Side-chain replacements in a nanobody against a Sigma-70 family sigma factor

The target is an RNA polymerase sigma factor of the Sigma-70 family from Hyphomicrobiales, possibly a single domain of it: MIDMSRSGDLQAEIVSLIPALRAFARTFHRNSVDAEDLVQETLTKALANLGQFDPGTRMKSWLFTIMRNTFCTKFRIAKREAPGSKKCVSGSGVELPSQE

The starting binder is a nanobody (VHH) of 126 residues: QVQLVESGGGLVQAGDSLRLSCAASGRTSSLKIMAWFRQAPGKEREFVAAIVLSDGSTYYADSVRGRFTISKDNAKNTVNLRMNSLKSEDTAIYYCAAILRPLVGLVGAPEIYYYWGQGTQVTVSS

Structure prediction before any mutation:
């Protein structure tokens, strides 16, 4: 029961950050449908890994890291060579703490 | 890419039943959850019910549980809301909404829904 109350608080914080996620997604995709799909996938991964969220870190940064890693994983798969996006060339801050 | 159109709203008396329908068109195979929200004048948009299209799981707001039933008709790409024992506090514009990912933990948050219908008015008089 206590964990459900804390999970509800974290979910509410995620919801409050959805506008920021949508804005950040547009830096990866010009097409609004593709940007929305990235937002939805980021939320899916965040909810699946919510128990691993470190309260000592900022939720916005954690979500943005998930989003960048999600985009970059798809970008590398779509390209058979090295990544072409500048947002993906640095590894710092882009790793997901958990598996997909 | 997906359009949602609600129908079935109207003026009814308290205690009556009413059935709303939401027809989805376009790339409907990508939809994962469909939901109903409502908004009364001067109030925030409120979750009513949701259905997970893959397995038919349903979720209801406490205020409507036991009175409202959400269901799907896969052959017609339609989601229905049967509203029984209507009360004056059920008066609102009812909106159909949909998302492409199974975000079940957040079904009650209007912020996650990308596709919205135009709404249909339900008025319950005493």
């Amino acid at each position: 029961m206590i964990d459900m109350s804390r999970s509800g608080d974290l979910q509410a914080e995620i919801v409050s950050l959805i506008p920021a996620l949508r804005a950040f997604a547009r830096t990866f995709h010009r097409n609004s449908v593709d940007a929305e799909d990235l937002v939805q996938e980021t939320l899916t991964k965040a909810l699946a890994n919510l128990g691993q969220f470190d309260p000592g870190t900022r939720m916005k940064s954690w979500l943005f890291t998930i989003m960048r890693n999600t985009f970059c994983t798809k970008f590398r798969i779509a390209k058979r060579e090295a990544p072409g996006s500048k947002k993906c060339v640095s590894g710092s801050g882009v790793e997901l703490p958990s598996q997909e | 890419q997906v359009q949602l159109v609600e129908s079935g709203g109207g003026l009814v008396q308290a205690g009556d039943s009413l059935r709303l329908s939401c027809a989805a068109s376009g790339r409907t195979s990508s939809l994962k959850i469909m939901a109903w929200f409502r908004q009364a004048p001067g109030k925030e948009r409120e979750f009513v019910a949701a259905i997970v299209l893959s397995d038919g799981s349903t979720y209801y707001a406490d205020s409507v549980r036991g009175r409202f039933t959400i269901s799907k008709d896969n052959a017609k790409n339609t989601v229905n809301l049967r509203m029984n024992s209507l009360k004056s506090e059920d008066t609102a514009i009812y909106y159909c909404a949909a998302i492409l990912r199974p975000l079940v933990g957040l079904v009650g948050a209007p912020e996650i829904y990308y596709y919205w219908g135009q709404g249909t008015q339900v008025t319950v008089s005493s």

The site lies on the target's helices. It includes nonpolar residues (V15, I18, L43, L47), acidic ones (E36, D37, E41), basic ones (R22, K74) and neutral polar ones (Q11, S32, Q40, T44). The nanobody meets it through CDR3, where all replacements fall unless stated otherwise. Numbering runs sequentially along each chain and follows no antibody scheme.

All structures here are models, and every statement about binding is a prediction drawn from them, not a measurement. Each variant is built on the current lead, at first the starting design, and compared with it.

What happens with R101S and Y114D together? The binder's R101 forms salt bridges with the target's D37 and E41 and lies against Q40, although it is also near the like-charged K74. The binder's Y114 rests on the target's E36.

Result: The pair is predicted to weaken binding greatly, and the model finds no reliable placement. Serine cannot form salt bridges, and aspartate would bring a negative charge toward E36, so either could be responsible.

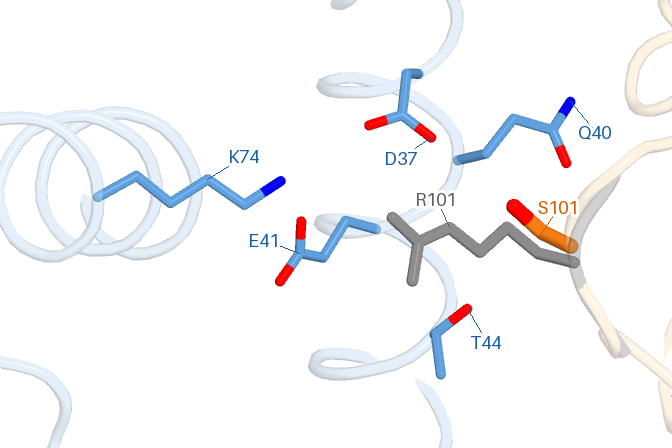
R101S, with the variant laid onto the earlier design's pose, near target D37, Q40, E41 and K74; close-ups show the old side chain in gray, the new one in orange and target residues in blue. The close-ups each come from a single predicted structure, whose polar contacts are dashed; the discussion ignores those that don't recur across predictions.

How does the binder fare with A109V and Y114K? Its A109 touches the target's V15, and Y114 again starts against E36.

Result: This is a far poorer predicted binder, with no trustworthy pose. Lysine might seem a natural partner for glutamate, but any such attraction fails to rescue the pair. The lost ring or the branched valine could be at fault.

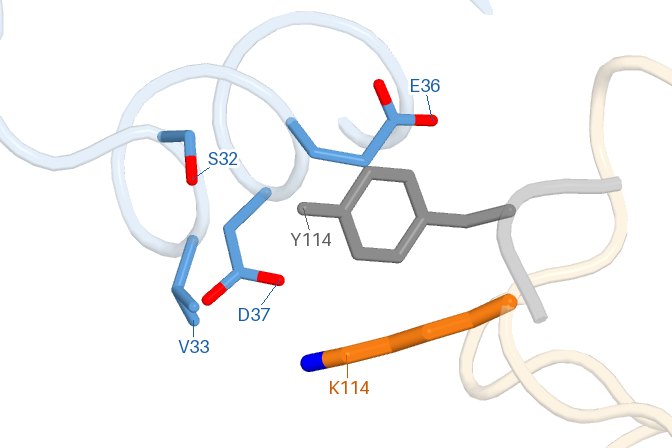
Y114K with target S32, V33, E36 and D37.

What does I99S do alone? The binder's I99 sits against the target's Q40.

Result: It is expected to hurt, and the binding arrangement becomes uncertain. A small polar serine probably cannot stand in for the nonpolar bulk that meets Q40 and may also support the loop.

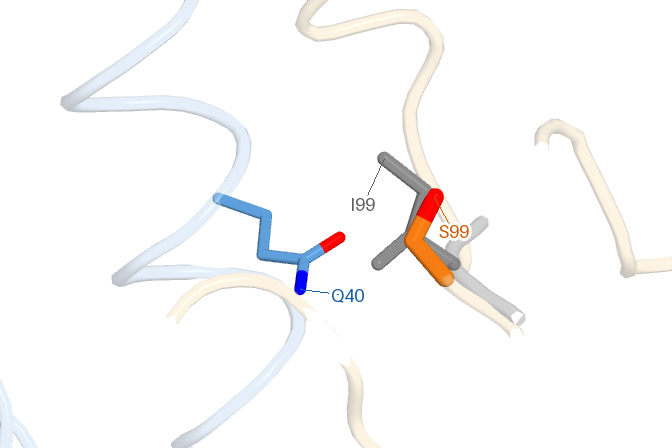
I99S with target Q40.

What follows from A109Y, which puts an aromatic ring where the binder's alanine touches the target's V15?

Result: The variant is predicted to bind more tightly and becomes the current lead. Y109 still contacts V15, and the larger side chain plausibly covers more of that nonpolar surface. In this lead, the binder's Y114 also hydrogen-bonds to the target's S32.

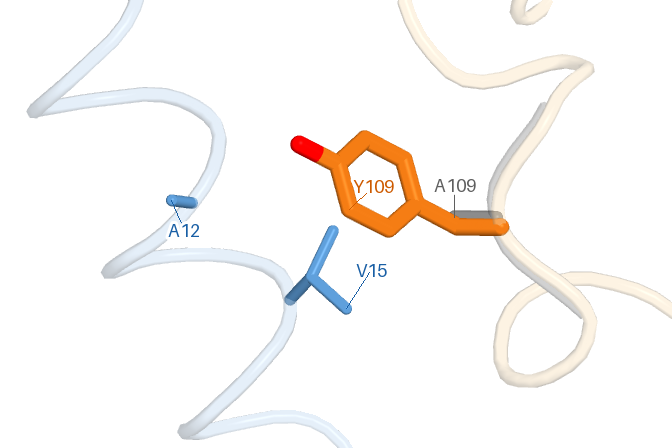
A109Y with target A12 and V15.

What is the effect of R101S with Y109F? The binder's R101 pairs with the target's D37 and E41, while its Y109 lies on V15.

Result: Predicted binding is weaker. F109 keeps the V15 contact, S101 touches and hydrogen-bonds to the target's Q40, and the binder's Q1 reaches the target's V33. The salt bridges are gone, which is the likeliest cause, though a cost from removing the tyrosine hydroxyl cannot be excluded.

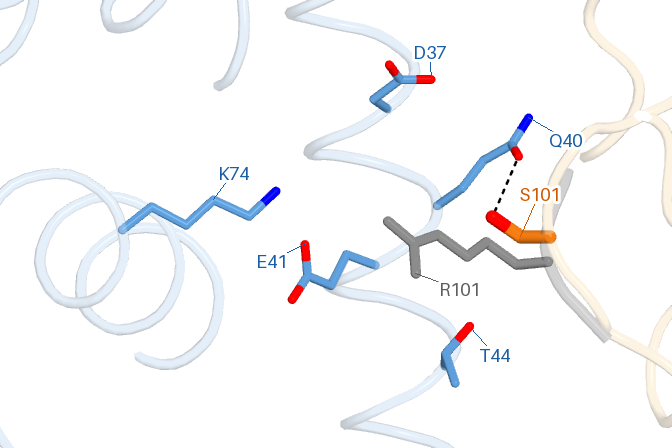
R101S with target D37, Q40, E41, T44 and K74.

How does Y114Q compare with the current lead? The binder's tyrosine leans on the target's E36 and hydrogen-bonds to S32.

Result: It is a poorer predicted binder. Q114 still touches E36 but loses the bond to S32, and the binder's I99 loses contact with the target's Q40. The rigid ring probably carries a hydroxyl out to S32 in a way the shorter, flexible glutamine cannot imitate.

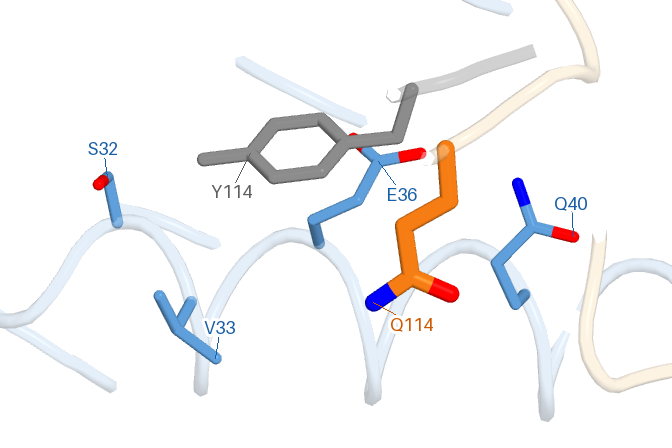
Y114Q with target S32, V33, E36 and Q40.

What about Y113L with Y115D? The binder's Y113 only grazes the target's R22, and its Y115 only grazes V33.

Result: These replacements are expected to hurt badly, and no dependable pose emerges. Such light contacts do not explain the loss. The tyrosines may support the shape of CDR3, or the aspartate may be unwelcome near an acidic surface.

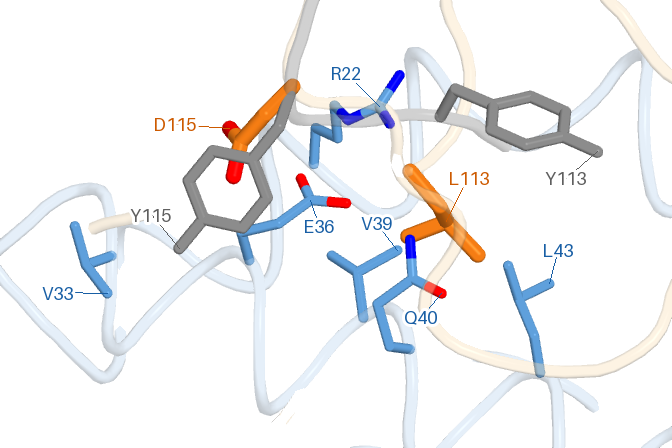
Y113L and Y115D, with the variant laid onto the earlier design's pose, near target R22, V33 and E36.

What comes of combining R101L and L103V? The binder's R101 reaches the target's D37 and E41, and its L103 nestles against L43 and T44.

Result: The variant is predicted to bind much more weakly and cannot be placed with confidence. Leucine offers the acidic residues no charge, and valine may be too short to reach L43 and T44. Their separate costs are unknown.

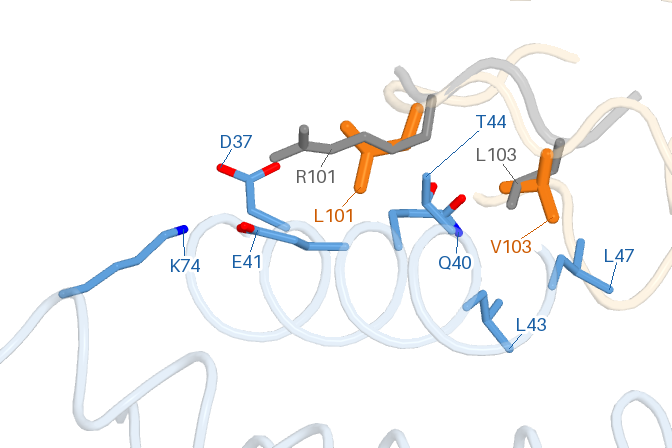
R101L and L103V with target D37, E41, L43 and T44.

What if L103W accompanies Y114Q? The binder's L103 meets the target's L43 and T44, and its Y114 meets S32 and E36.

Result: Predicted binding falls sharply, and the pose is unresolved. Y114Q alone was less damaging in this same lead, so tryptophan appears to add a penalty, perhaps because it is too bulky for the space.

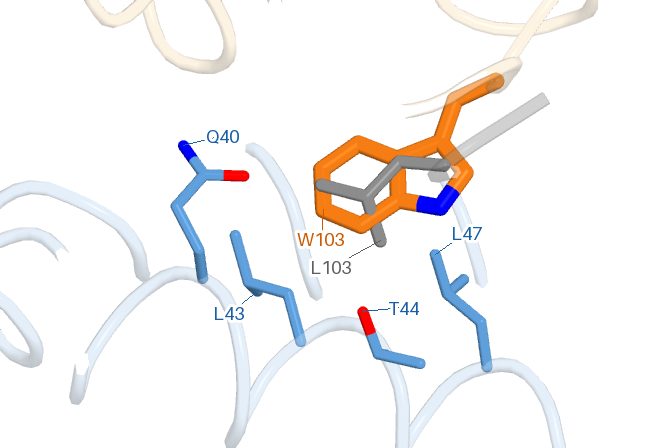
L103W with target Q40, L43, T44 and L47.

How does R101N behave alone? The binder's arginine bridges to the target's D37 and E41 and touches Q40, with K74 close by.

Result: The replacement is predicted to weaken binding. N101 retains only the Q40 contact. This isolates position 101 and suggests that the salt bridges are worth more than any relief from repulsion by K74.

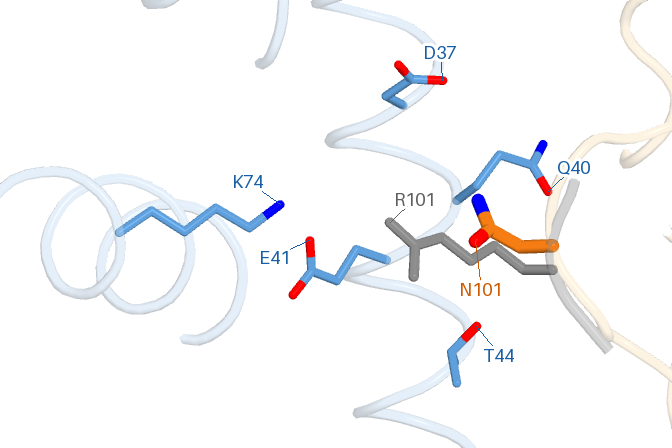
R101N with target D37, Q40, E41, T44 and K74.

Where do R101Q and I112Y lead? The binder's R101 pairs with the target's D37 and E41, and its I112 is linked to Q40 by a backbone hydrogen bond.

Result: The combination is a much poorer predicted binder and has no convincing pose. Glutamine is longer than asparagine but equally uncharged. A bulky tyrosine at 112 might also displace the backbone from Q40, although that replacement is not tested alone.

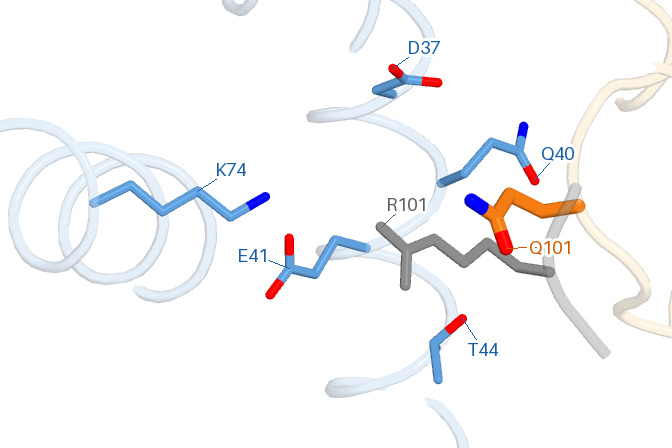
R101Q with target D37, Q40, E41, T44 and K74.

What is the outcome of I99L with I112V? The binder's I99 rests on the target's Q40, and its I112 makes the backbone hydrogen bond to that residue.

Result: Together they are expected to help, and both enter the current lead. V112 keeps the hydrogen bond and gains contact with the target's I18. L99 now only brushes Q40, and the binder's L106 loses the target's V15. The loop may settle more comfortably against I18, but neither replacement can take sole credit.

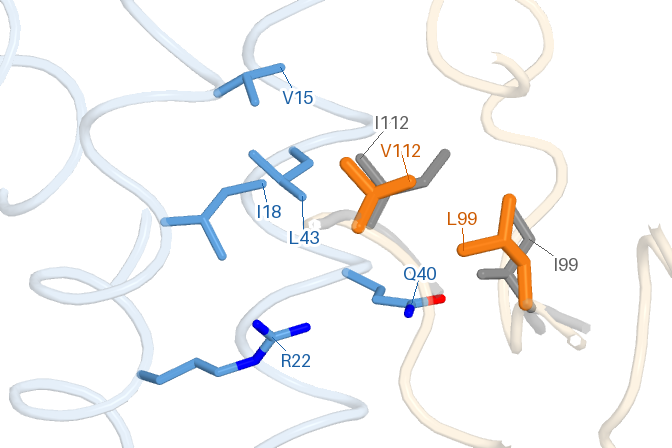
I112V and I99L with target V15, I18, R22, Q40 and L43.

How do Y109H and Y114M perform? The binder's Y109 covers the target's V15, while its Y114 touches E36 and bonds to S32.

Result: This variant is predicted to bind far more weakly. H109 still meets V15 and M114 still meets E36, but the S32 hydrogen bond disappears. That loss and the smaller, more polar ring on V15 may both contribute, though the contacts alone hardly explain so large a drop.

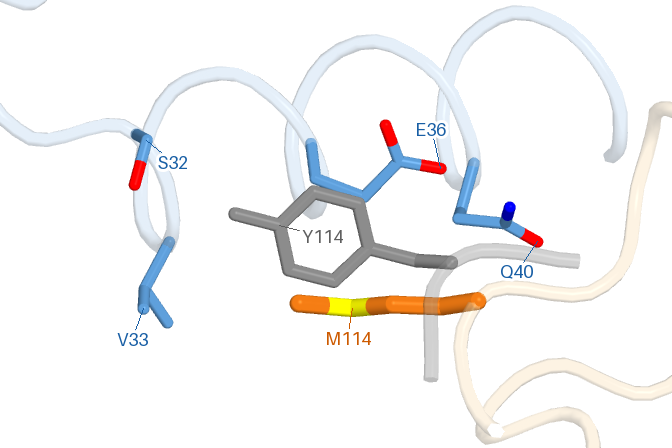
Y114M with target S32, V33, E36 and Q40.

What do M34V and G105Q bring? The binder's M34, in CDR1, has no consistent contact with the target, and its G105 makes only a glancing one with Q11.

Result: The pair is predicted to strengthen binding and is carried into the current lead. Q105 lies against the target's L47, and the binder's L106 regains V15. Glutamine supplies contact surface that glycine lacks, which may account for the gain. The binder's V34 still makes no steady contact, but an indirect effect remains possible.

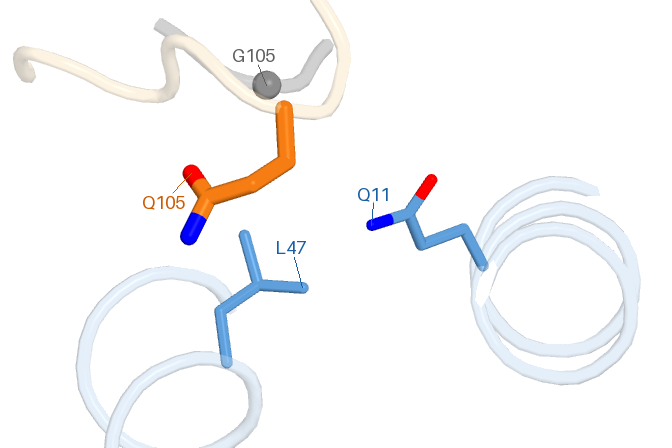
G105Q with target Q11 and L47.

What does L100T do? The binder's L100 is joined to the target's Q40 through a backbone hydrogen bond.

Result: Predicted binding is essentially unchanged, and the current lead keeps leucine. T100 has only faint contact with Q40, suggesting that this particular hydrogen bond contributes little or that its loss is offset.

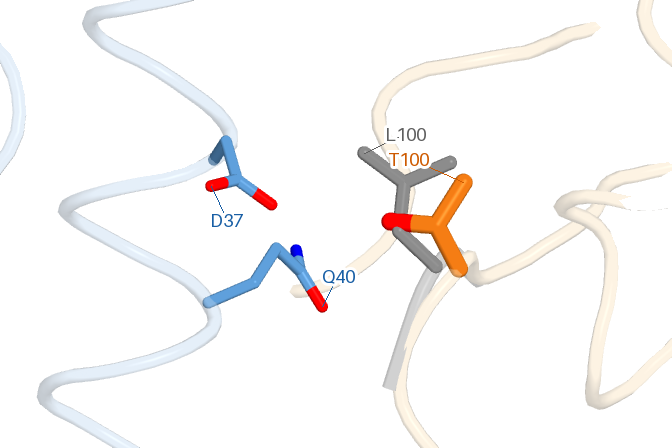
L100T with target D37 and Q40.

What happens when L100Q is paired with R101N? The binder's L100 has its backbone bond to the target's Q40, and its R101 has the salt bridges to D37 and E41.

Result: The variant is a poorer predicted binder. Q100 hydrogen-bonds to D37, and both new residues touch Q40, but the salt bridges are lost. As R101N was already unfavorable alone, a neutral hydrogen bond seems insufficient to replace them.

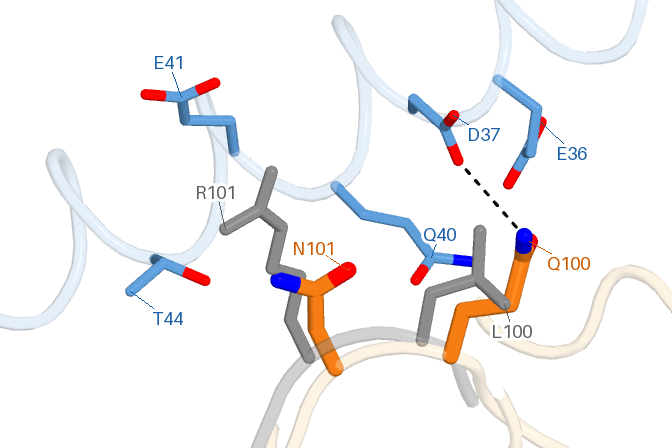
R101N and L100Q with target E36, D37, Q40, E41 and T44.

The best design overall carries M34V, I99L, G105Q, A109Y and I112V. It is a far better predicted binder than the start, and its modelled interface is moderately confident.

Its sequence is: QVQLVESGGGLVQAGDSLRLSCAASGRTSSLKIVAWFRQAPGKEREFVAAIVLSDGSTYYADSVRGRFTISKDNAKNTVNLRMNSLKSEDTAIYYCAALLRPLVQLVGYPEVYYYWGQGTQVTVSS

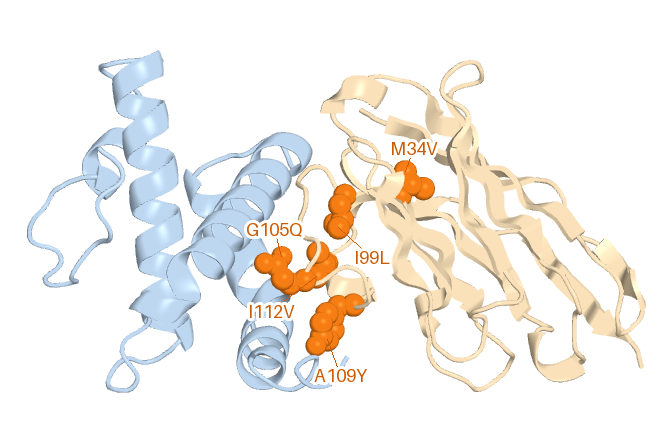
The whole final complex, with the target in pale blue, the binder in pale orange and side chains that differ from the start as orange spheres.

For this target, the predictions favor a CDR3 that joins charge pairing to well-fitted nonpolar contacts. They favor arginine at binder position 101, facing the target's D37 and E41, and tyrosine at 114, reaching S32 and E36. Along the nonpolar surface, the preferred design places leucine at 103 against L43 and T44, leucine at 106 against V15 and L47, and tyrosine at 109 over V15. Backbone hydrogen bonds from the binder's E111 and V112 to the target's R22 and Q40 complete the interface. Leucine at 99 with valine at 112, and glutamine at 105 with valine at 34, are supported as pairs, while position 100 tolerates threonine.

The predictions argue against an uncharged residue at 101, serine at 99 and loss of the tyrosine at 114. With less certainty, because the replacements came in combinations, they also discourage changing the size of the leucine at 103, adding bulk at 112, and replacing the tyrosines at 113 and 115 together.